# Mutating a nanobody against glutathione transferase GstA

The target was glutathione transferase GstA from Pseudomonadota: MKLYYSAGSCGLASQIALREAGQRFDLVAVDFRTKTTSEGDYLQVTPKGFVPALKLDDGDVITEGAVILQWIADRDPDAGLLPPFGTRQRYEALEWLNFVATDLHKNFAVMFSPVLDADSKARFAEKNLIGKFQYVDRHLSTRDYVLGGKFCVADGYLYNVLCWPGRVNLDATGYASIRNFMARMEQRPSVRASLKAEGLLS

The starting nanobody, numbered sequentially along its chain, was: QLQLVESGGGLVQAGGSLRLSCTASGSTALMGWFRQGPGKEREFVASITWLIGWTYYADSVKGRFTISRDNAKNTLYLQMNSLKSEDTAVYYCAAVGLGEPPDKFPHWGKGTRVTVSS

Folding the sequences together gives this model.
Amino acid sequence: MKLYYSAGSCGLASQIALREAGQRFDLVAVDFRTKTTSEGDYLQVTPKGFVPALKLDDGDVITEGAVILQWIADRDPDAGLLPPFGTRQRYEALEWLNFVATDLHKNFAVMFSPVLDADSKARFAEKNLIGKFQYVDRHLSTRDYVLGGKFCVADGYLYNVLCWPGRVNLDATGYASIRNFMARMEQRPSVRASLKAEGLLS
Amino acid sequence: QLQLVESGGGLVQAGGSLRLSCTASGSTALMGWFRQGPGKEREFVASITWLIGWTYYADSVKGRFTISRDNAKNTLYLQMNSLKSEDTAVYYCAAVGLGEPPDKFPHWGKGTRVTVSS
Repeated sequence: MKLYYSAGSCGLASQIALREAGQRFDLVAVDFRTKTTSEGDYLQVTPKGFVPALKLDDGDVITEGAVILQWIADRDPDAGLLPPFGTRQRYEALEWLNFVATDLHKNFAVMFSPVLDADSKARFAEKNLIGKFQYVDRHLSTRDYVLGGKFCVADGYLYNVLCWPGRVNLDATGYASIRNFMARMEQRPSVRASLKAEGLLS
Repeated sequence: QLQLVESGGGLVQAGGSLRLSCTASGSTALMGWFRQGPGKEREFVASITWLIGWTYYADSVKGRFTISRDNAKNTLYLQMNSLKSEDTAVYYCAAVGLGEPPDKFPHWGKGTRVTVSS
């Protein structure tokens, strides 16, 4: 399999999931400015032009980070990266994936926008992100991971997005449970290896 | 047993600056600074995750204090600027070792005293 990514972007969650599952894959870096890779035109891989994209061994391509994460987890159910189909815990995991994808990731996409000024971004974050950080911090105050004591792919996506506040001048340094979660995730071999592979380690 | 040794404390005038250091004897996952002022309980000041360097600050020190680390020297720093009399305290280095839960700091230094005079 091939994972198409850009360093420091949302592809980190998919890389973490692949490593947690022990699945073999190659990394292909995408240049966002030119929409190119070492293999050529990225739009030939996906006309959406976004990362991540997972190219399967048969040549099929899966896009959308939350869908890719479910694919990775469901390909090897014994890895335990999502609760089983039909369980209440499965829908709790899907709720978290959807929350991270929309309420956090999409809102951060606005903060990265080149078309908004700093004052507009500050007002946007106050209305749309600060309350979400408070919710996440309270939730993690009694849990090691979003579903409790066991890692799932939603934690990898949450970790990925929680790496972004400093890049958009958003202060997230006052959240003790997020601090603890970030430190816990950083100790996982999958996370360490993914950060190294993306060149994000000092 | 992980050993933590602080240095850099001293007497400084209000508005001044001071840099604290803490050397760890082994690998850590998270390091931080706490302080205990006269007649007060020990309080969190700042922390940094060791691998990536995610930083966390108490509201009372944001914008004035900067936490950092040097992985090669296994050393934690606290740069304290614009010091106020309420920053007078014993400052403790604290750490979470590799493989330990990060929800509490089980390892502590002996502390270094900072006195801010008016």

All structures and outcomes here were computed rather than measured, with each ranking reflecting how a structure prediction model judged that variant's interface.

## 1. E100D

Nanobody E100, which made a backbone hydrogen bond to GstA Q187, was shortened to aspartate. The mutant ranked far worse than the starting design, which remained the template. It had no reliable pose, and a backbone contact alone did not explain why one side-chain methylene mattered so much.

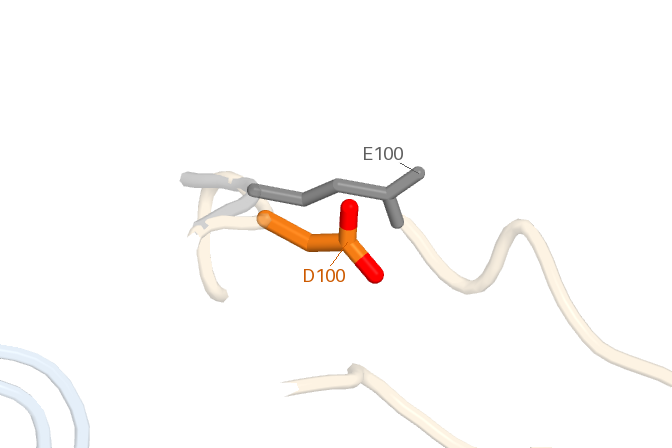
E100D is shown with the old side chain gray and the new one orange; target residues, blue in other close-ups, are too distant to appear. These views use one predicted model apiece and draw its polar contacts as dashes; the text counts only contacts that most of the models share.

## 2. P102V

Valine replaced nanobody P102, which lay against N180, A183 and R184 on a target helix. This mutant ranked higher and became the template. V102 kept the same partners, while nanobody L98 gained packing against target R192. Removing the proline ring may have let the loop settle differently while keeping a compact hydrophobic group on the helix.

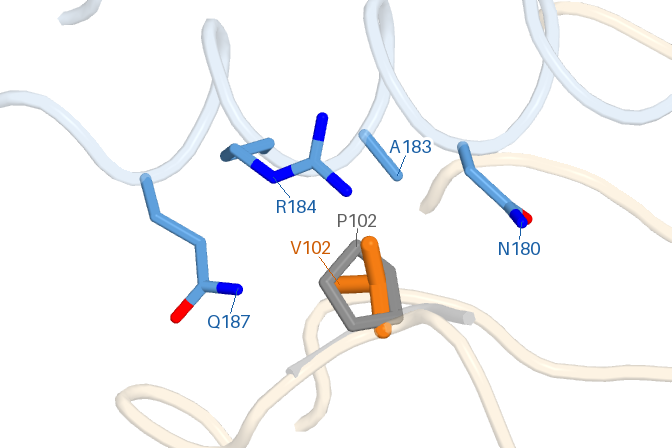
P102V is shown beside target N180, A183, R184 and Q187.

## 3. S47G

Nanobody S47, which only grazed target R179, lost its side chain. The mutant came out far behind in the prediction and could not be placed with confidence. So light a contact hardly accounted for that; perhaps glycine loosened the framework strand beneath the binding surface.

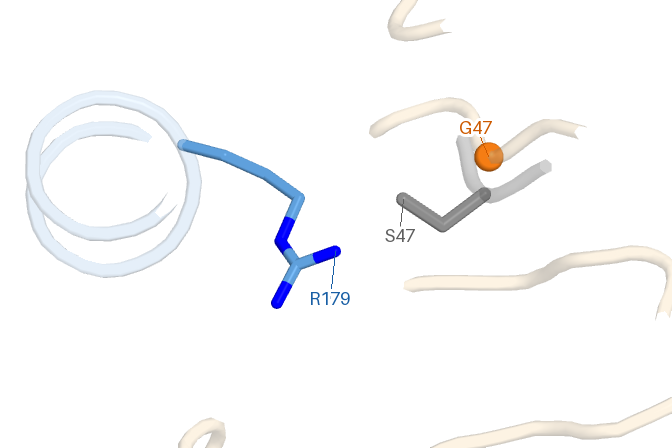
S47G is shown next to target R179.

## 4. L30F+D103N

Nanobody L30, resting on target A183, became phenylalanine, and D103, at the fringe of target N180, became asparagine. The pair ranked far lower than the template, and no convincing complex emerged. The ring may have crowded the helix, or the lost charge may have mattered, but the two effects could not be separated.

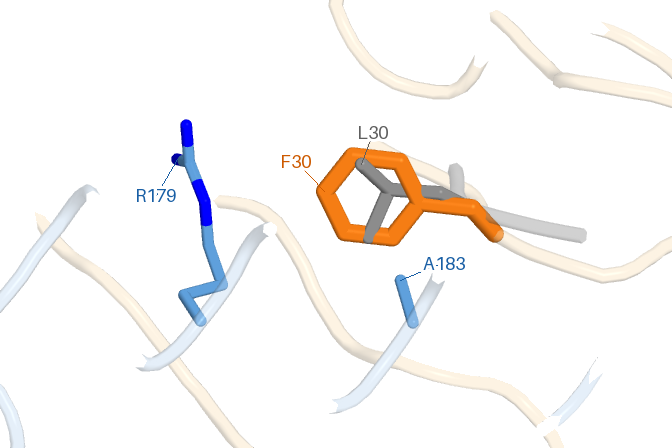
L30F is shown with target R179 and A183.

## 5. I52T

Threonine took the place of nanobody I52, which packed against target E186 and hydrogen-bonded to it through the backbone. The mutant came out ahead, and I52T was carried forward.

T52 still lay against E186 and now bonded to it through its side chain. Elsewhere, nanobody L30 lost its packing on A183, and T49 and L51 lost their hydrogen bonds to E186. Offering the carboxylate a hydroxyl on a small branched side chain apparently outweighed those losses.

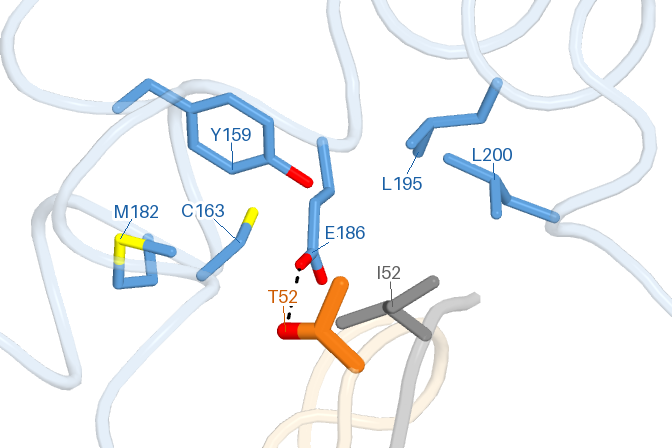
I52T is shown among target residues including M182, E186 and L195.

## 6. T55Q+G99H

Nanobody T55, which skimmed target A172 and T173, became glutamine, while G99, a backbone hydrogen-bond partner of target Q187, became histidine. Together they ranked better, and both joined the template.

Q55 stayed just as peripheral, and H99 gave up the hydrogen bond and only brushed Q187. The gains lay elsewhere: nanobody L30 returned to A183, and T49 recovered its bond to E186 and packed against M182. The benefit was probably an indirect adjustment of the fit, which could not be assigned to either mutation alone.

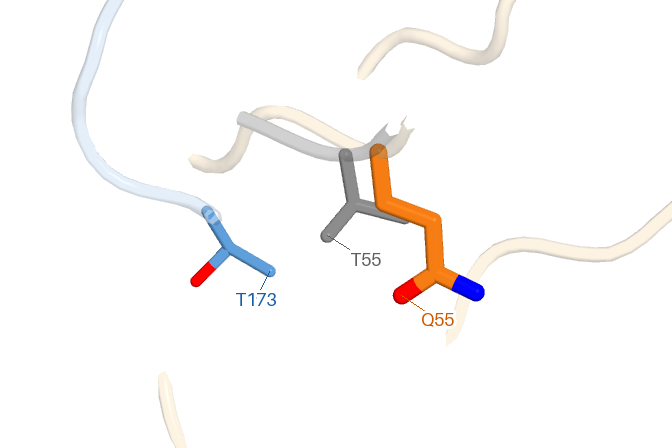
T55Q is shown near target T173.

## 7. G97E+L98T

Nanobody G97 and L98, here changed to glutamate and threonine, both made backbone hydrogen bonds to target Q187, and L98 also leaned on R192. This mutant ranked lower and was set aside. E97 retained only marginal contact with Q187, while T98 kept its bond but lost the R192 packing. Either the flexibility of glycine or the reach of leucine could have been missed.

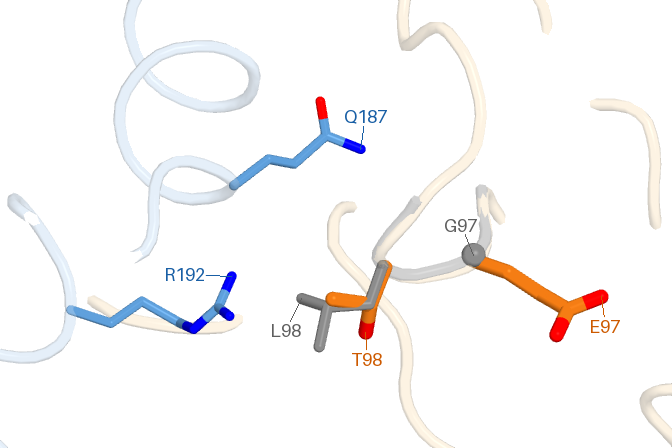
G97E+L98T is shown with target Q187 and R192.

## 8. L30Y

Tyrosine replaced nanobody L30, which by now sat against target R179 and A183. The prediction put this mutant far behind the template and gave no dependable pose. A bulky ring probably did not fit so close to the helix, which would also be consistent with L30F+D103N.

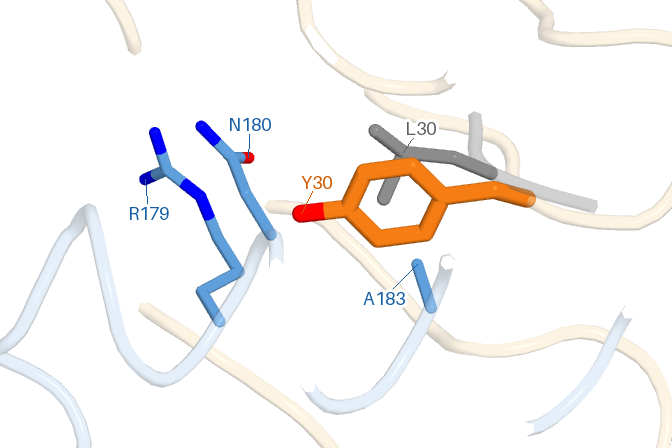
L30Y is shown beside target R179, N180 and A183.

## 9. S47Q

In the current template, nanobody S47 hydrogen-bonded to target R179. Lengthening it to glutamine gave a mutant that ranked far worse. Q47 pressed against R179 without the bond, and other nanobody contacts disappeared: the T49 bond to E186, the Y56 packing on Y175 and the Y57 backbone pairing with T173. The longer side chain seemed to have pushed the surfaces out of register.

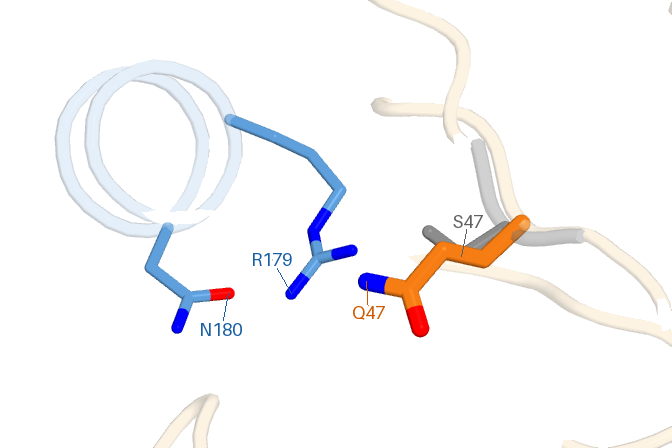
S47Q is shown with target R179 and N180.

## 10. S47R

The same serine, with its hydrogen bond to target R179, was exchanged for arginine. The mutant ranked far lower, and its position on GstA was uncertain. Extra bulk and a positive charge beside R179 were plausible causes. Taken with glycine and glutamine, this suggested a site suited to a small hydroxyl side chain.

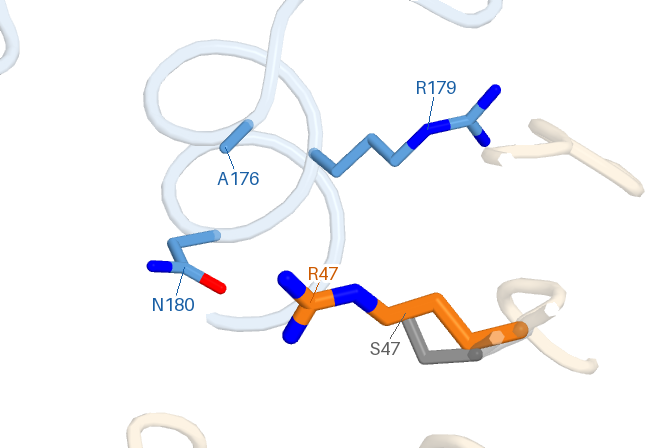
S47R is shown near target A176, R179 and N180.

## 11. Y56S

Nanobody Y56, spread across target T173, G174, Y175, A176 and R179, was cut back to serine. This came out behind the template. S56 touched R179 and hydrogen-bonded to it but left the rest of the patch uncovered, and nanobody L30 and T49 lost their packing on A183 and M182, respectively. The new bond apparently could not replace the broad face of the ring.

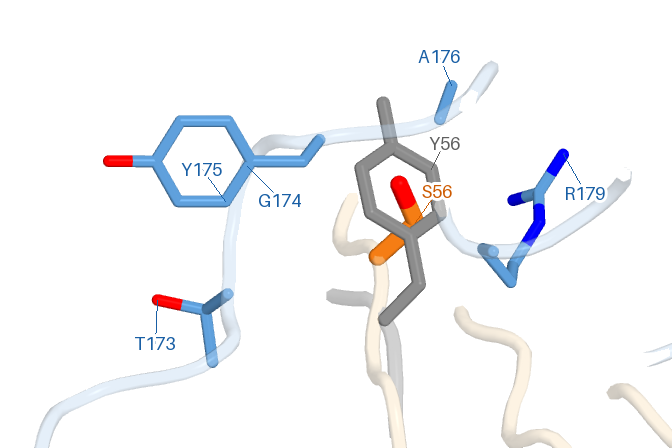
Y56S is shown against target T173 to A176 and R179.

## 12. T52H+D103N

Histidine replaced nanobody T52, which bonded to target E186 and packed against E186 and L195, and asparagine replaced D103, still at the edge of target N180. The double mutant ranked far worse.

H52 lay against target C163 instead, while N103 remained marginal. Nanobody S47 and T49 gained packing on R179, but T49 lost M182 and its E186 bond, and L30 lost A183. These shifts made the histidine the likelier cause, although D103N was never tested alone.

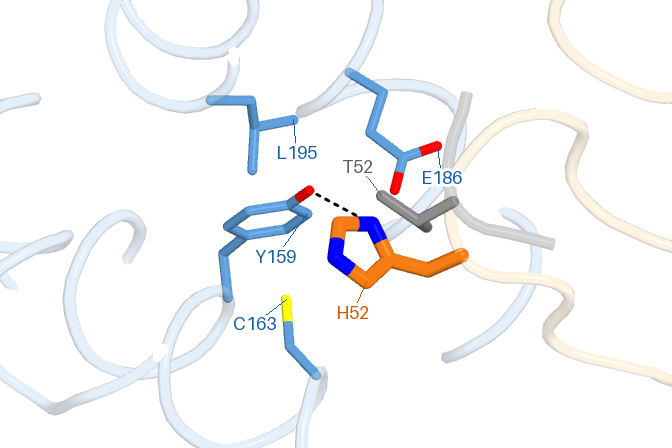
T52H is shown among target Y159, C163, E186 and L195.

## 13. T49Y+T52F

Two nanobody threonines that hydrogen-bonded to target E186 became aromatic: T49, which also contacted M182 and A183, and T52, which also reached L195. The result fell far behind in the prediction, with no trustworthy binding mode. Replacing both small hydroxyl side chains with rings probably crowded the helix and deprived E186 of its partners.

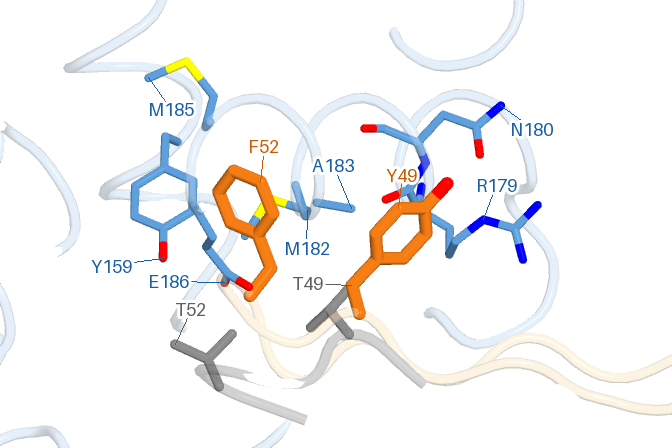
T49Y+T52F is laid onto the template's pose, near target residues including M182, A183 and E186.

## 14. T52Y

Nanobody T52, the neighbour of target E186 and L195, was changed on its own to tyrosine. This mutant ranked far below the template.

Y52 packed against target C163 and hydrogen-bonded to its backbone. The backbones of nanobody L51 and Y52 bonded to E186, but the threonine's side-chain bond was gone, as was the pairing of Y57 with target T173. Like histidine, the larger residue seemed to reach C163 at the expense of the wider fit.

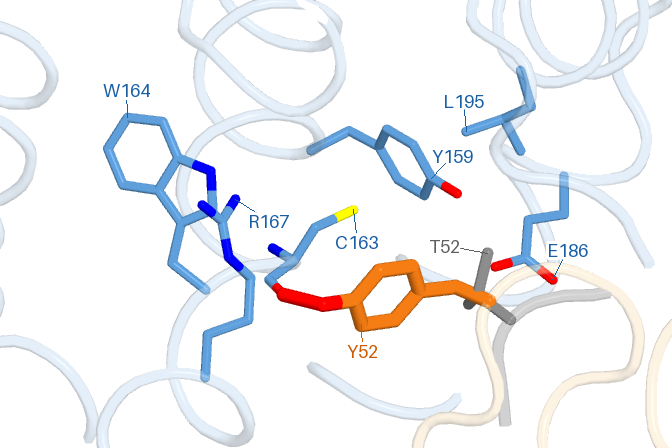
T52Y is shown with target residues including C163, E186 and L195.

## 15. Y56R

Arginine was substituted for nanobody Y56, the ring covering target T173 to A176 and R179. The mutant ranked far lower and yielded no well-defined pose. A flexible cation was probably a poor substitute for a flat ring, and repulsion from R179 could explain why it fared worse than serine.

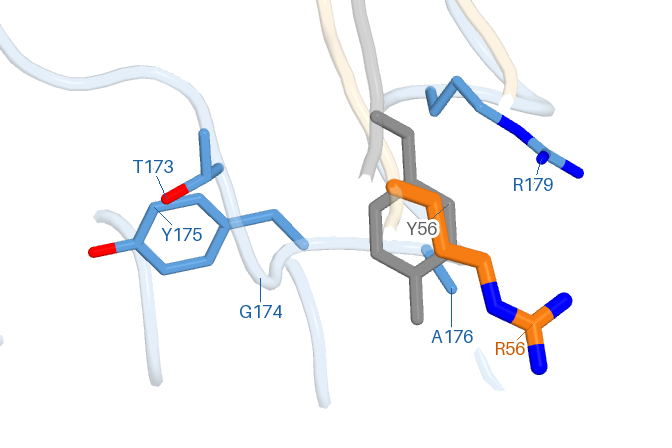
Y56R is shown beside target T173 to A176 and R179.

## 16. V102W

Nanobody V102, seated on target N180, A183 and R184, was enlarged to tryptophan. It came out far behind, and the nanobody could not be positioned reliably. A site that accommodated proline and valine presumably lacked room for an indole.

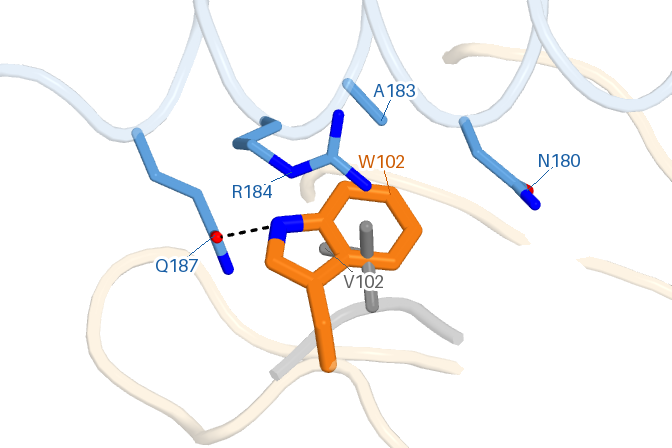
V102W is shown with target N180, A183, R184 and Q187.

## The best design and what GstA favored

The best design carried I52T+T55Q+G99H+P102V and ranked far better than the start, with a confidently predicted interface: QLQLVESGGGLVQAGGSLRLSCTASGSTALMGWFRQGPGKEREFVASITWLTGWQYYADSVKGRFTISRDNAKNTLYLQMNSLKSEDTAVYYCAAVGLHEPVDKFPHWGKGTRVTVSS

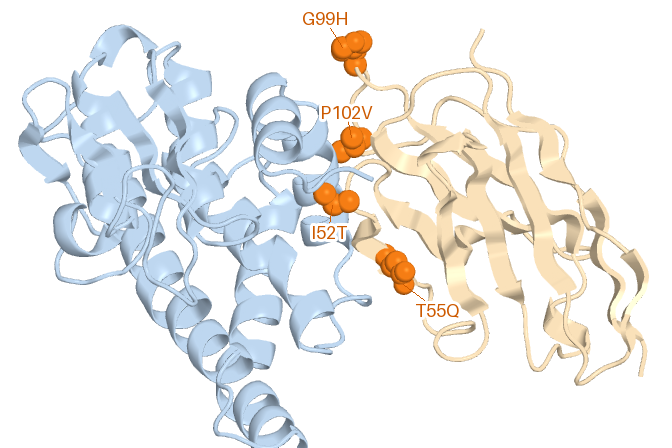
The whole final complex is shown with GstA pale blue, the nanobody pale orange and the side chains that differ from the start as orange spheres.

The predictions favored compact side chains against the target helix running through R179 to Q187. Small hydroxyl residues suited its charged groups, with nanobody S47 bonding to R179, and T49 and T52 to E186. Modest aliphatic residues, nanobody L30 and V102, suited the surface around A183. The backbones of nanobody G97, L98 and E100 engaged Q187, and keeping those residues was preferred to the replacements tried.

Aromatic rings belonged on the flank. Nanobody Y56 covered target T173 to A176, while W54 lay against a largely hydrophobic patch including L162, P165, I178 and M182. Nanobody L51 packed against R192, L195 and L201, Y57 paired with the T173 backbone, and K62 formed a salt bridge with D171, although these three and W54 were never mutated.

The predictions argued against rings at nanobody positions 30, 52 and 102, and possibly 49, which changed only in a pair. They also disfavored removing or lengthening the side chain at 47, giving up the ring at 56, and placing arginine beside target R179.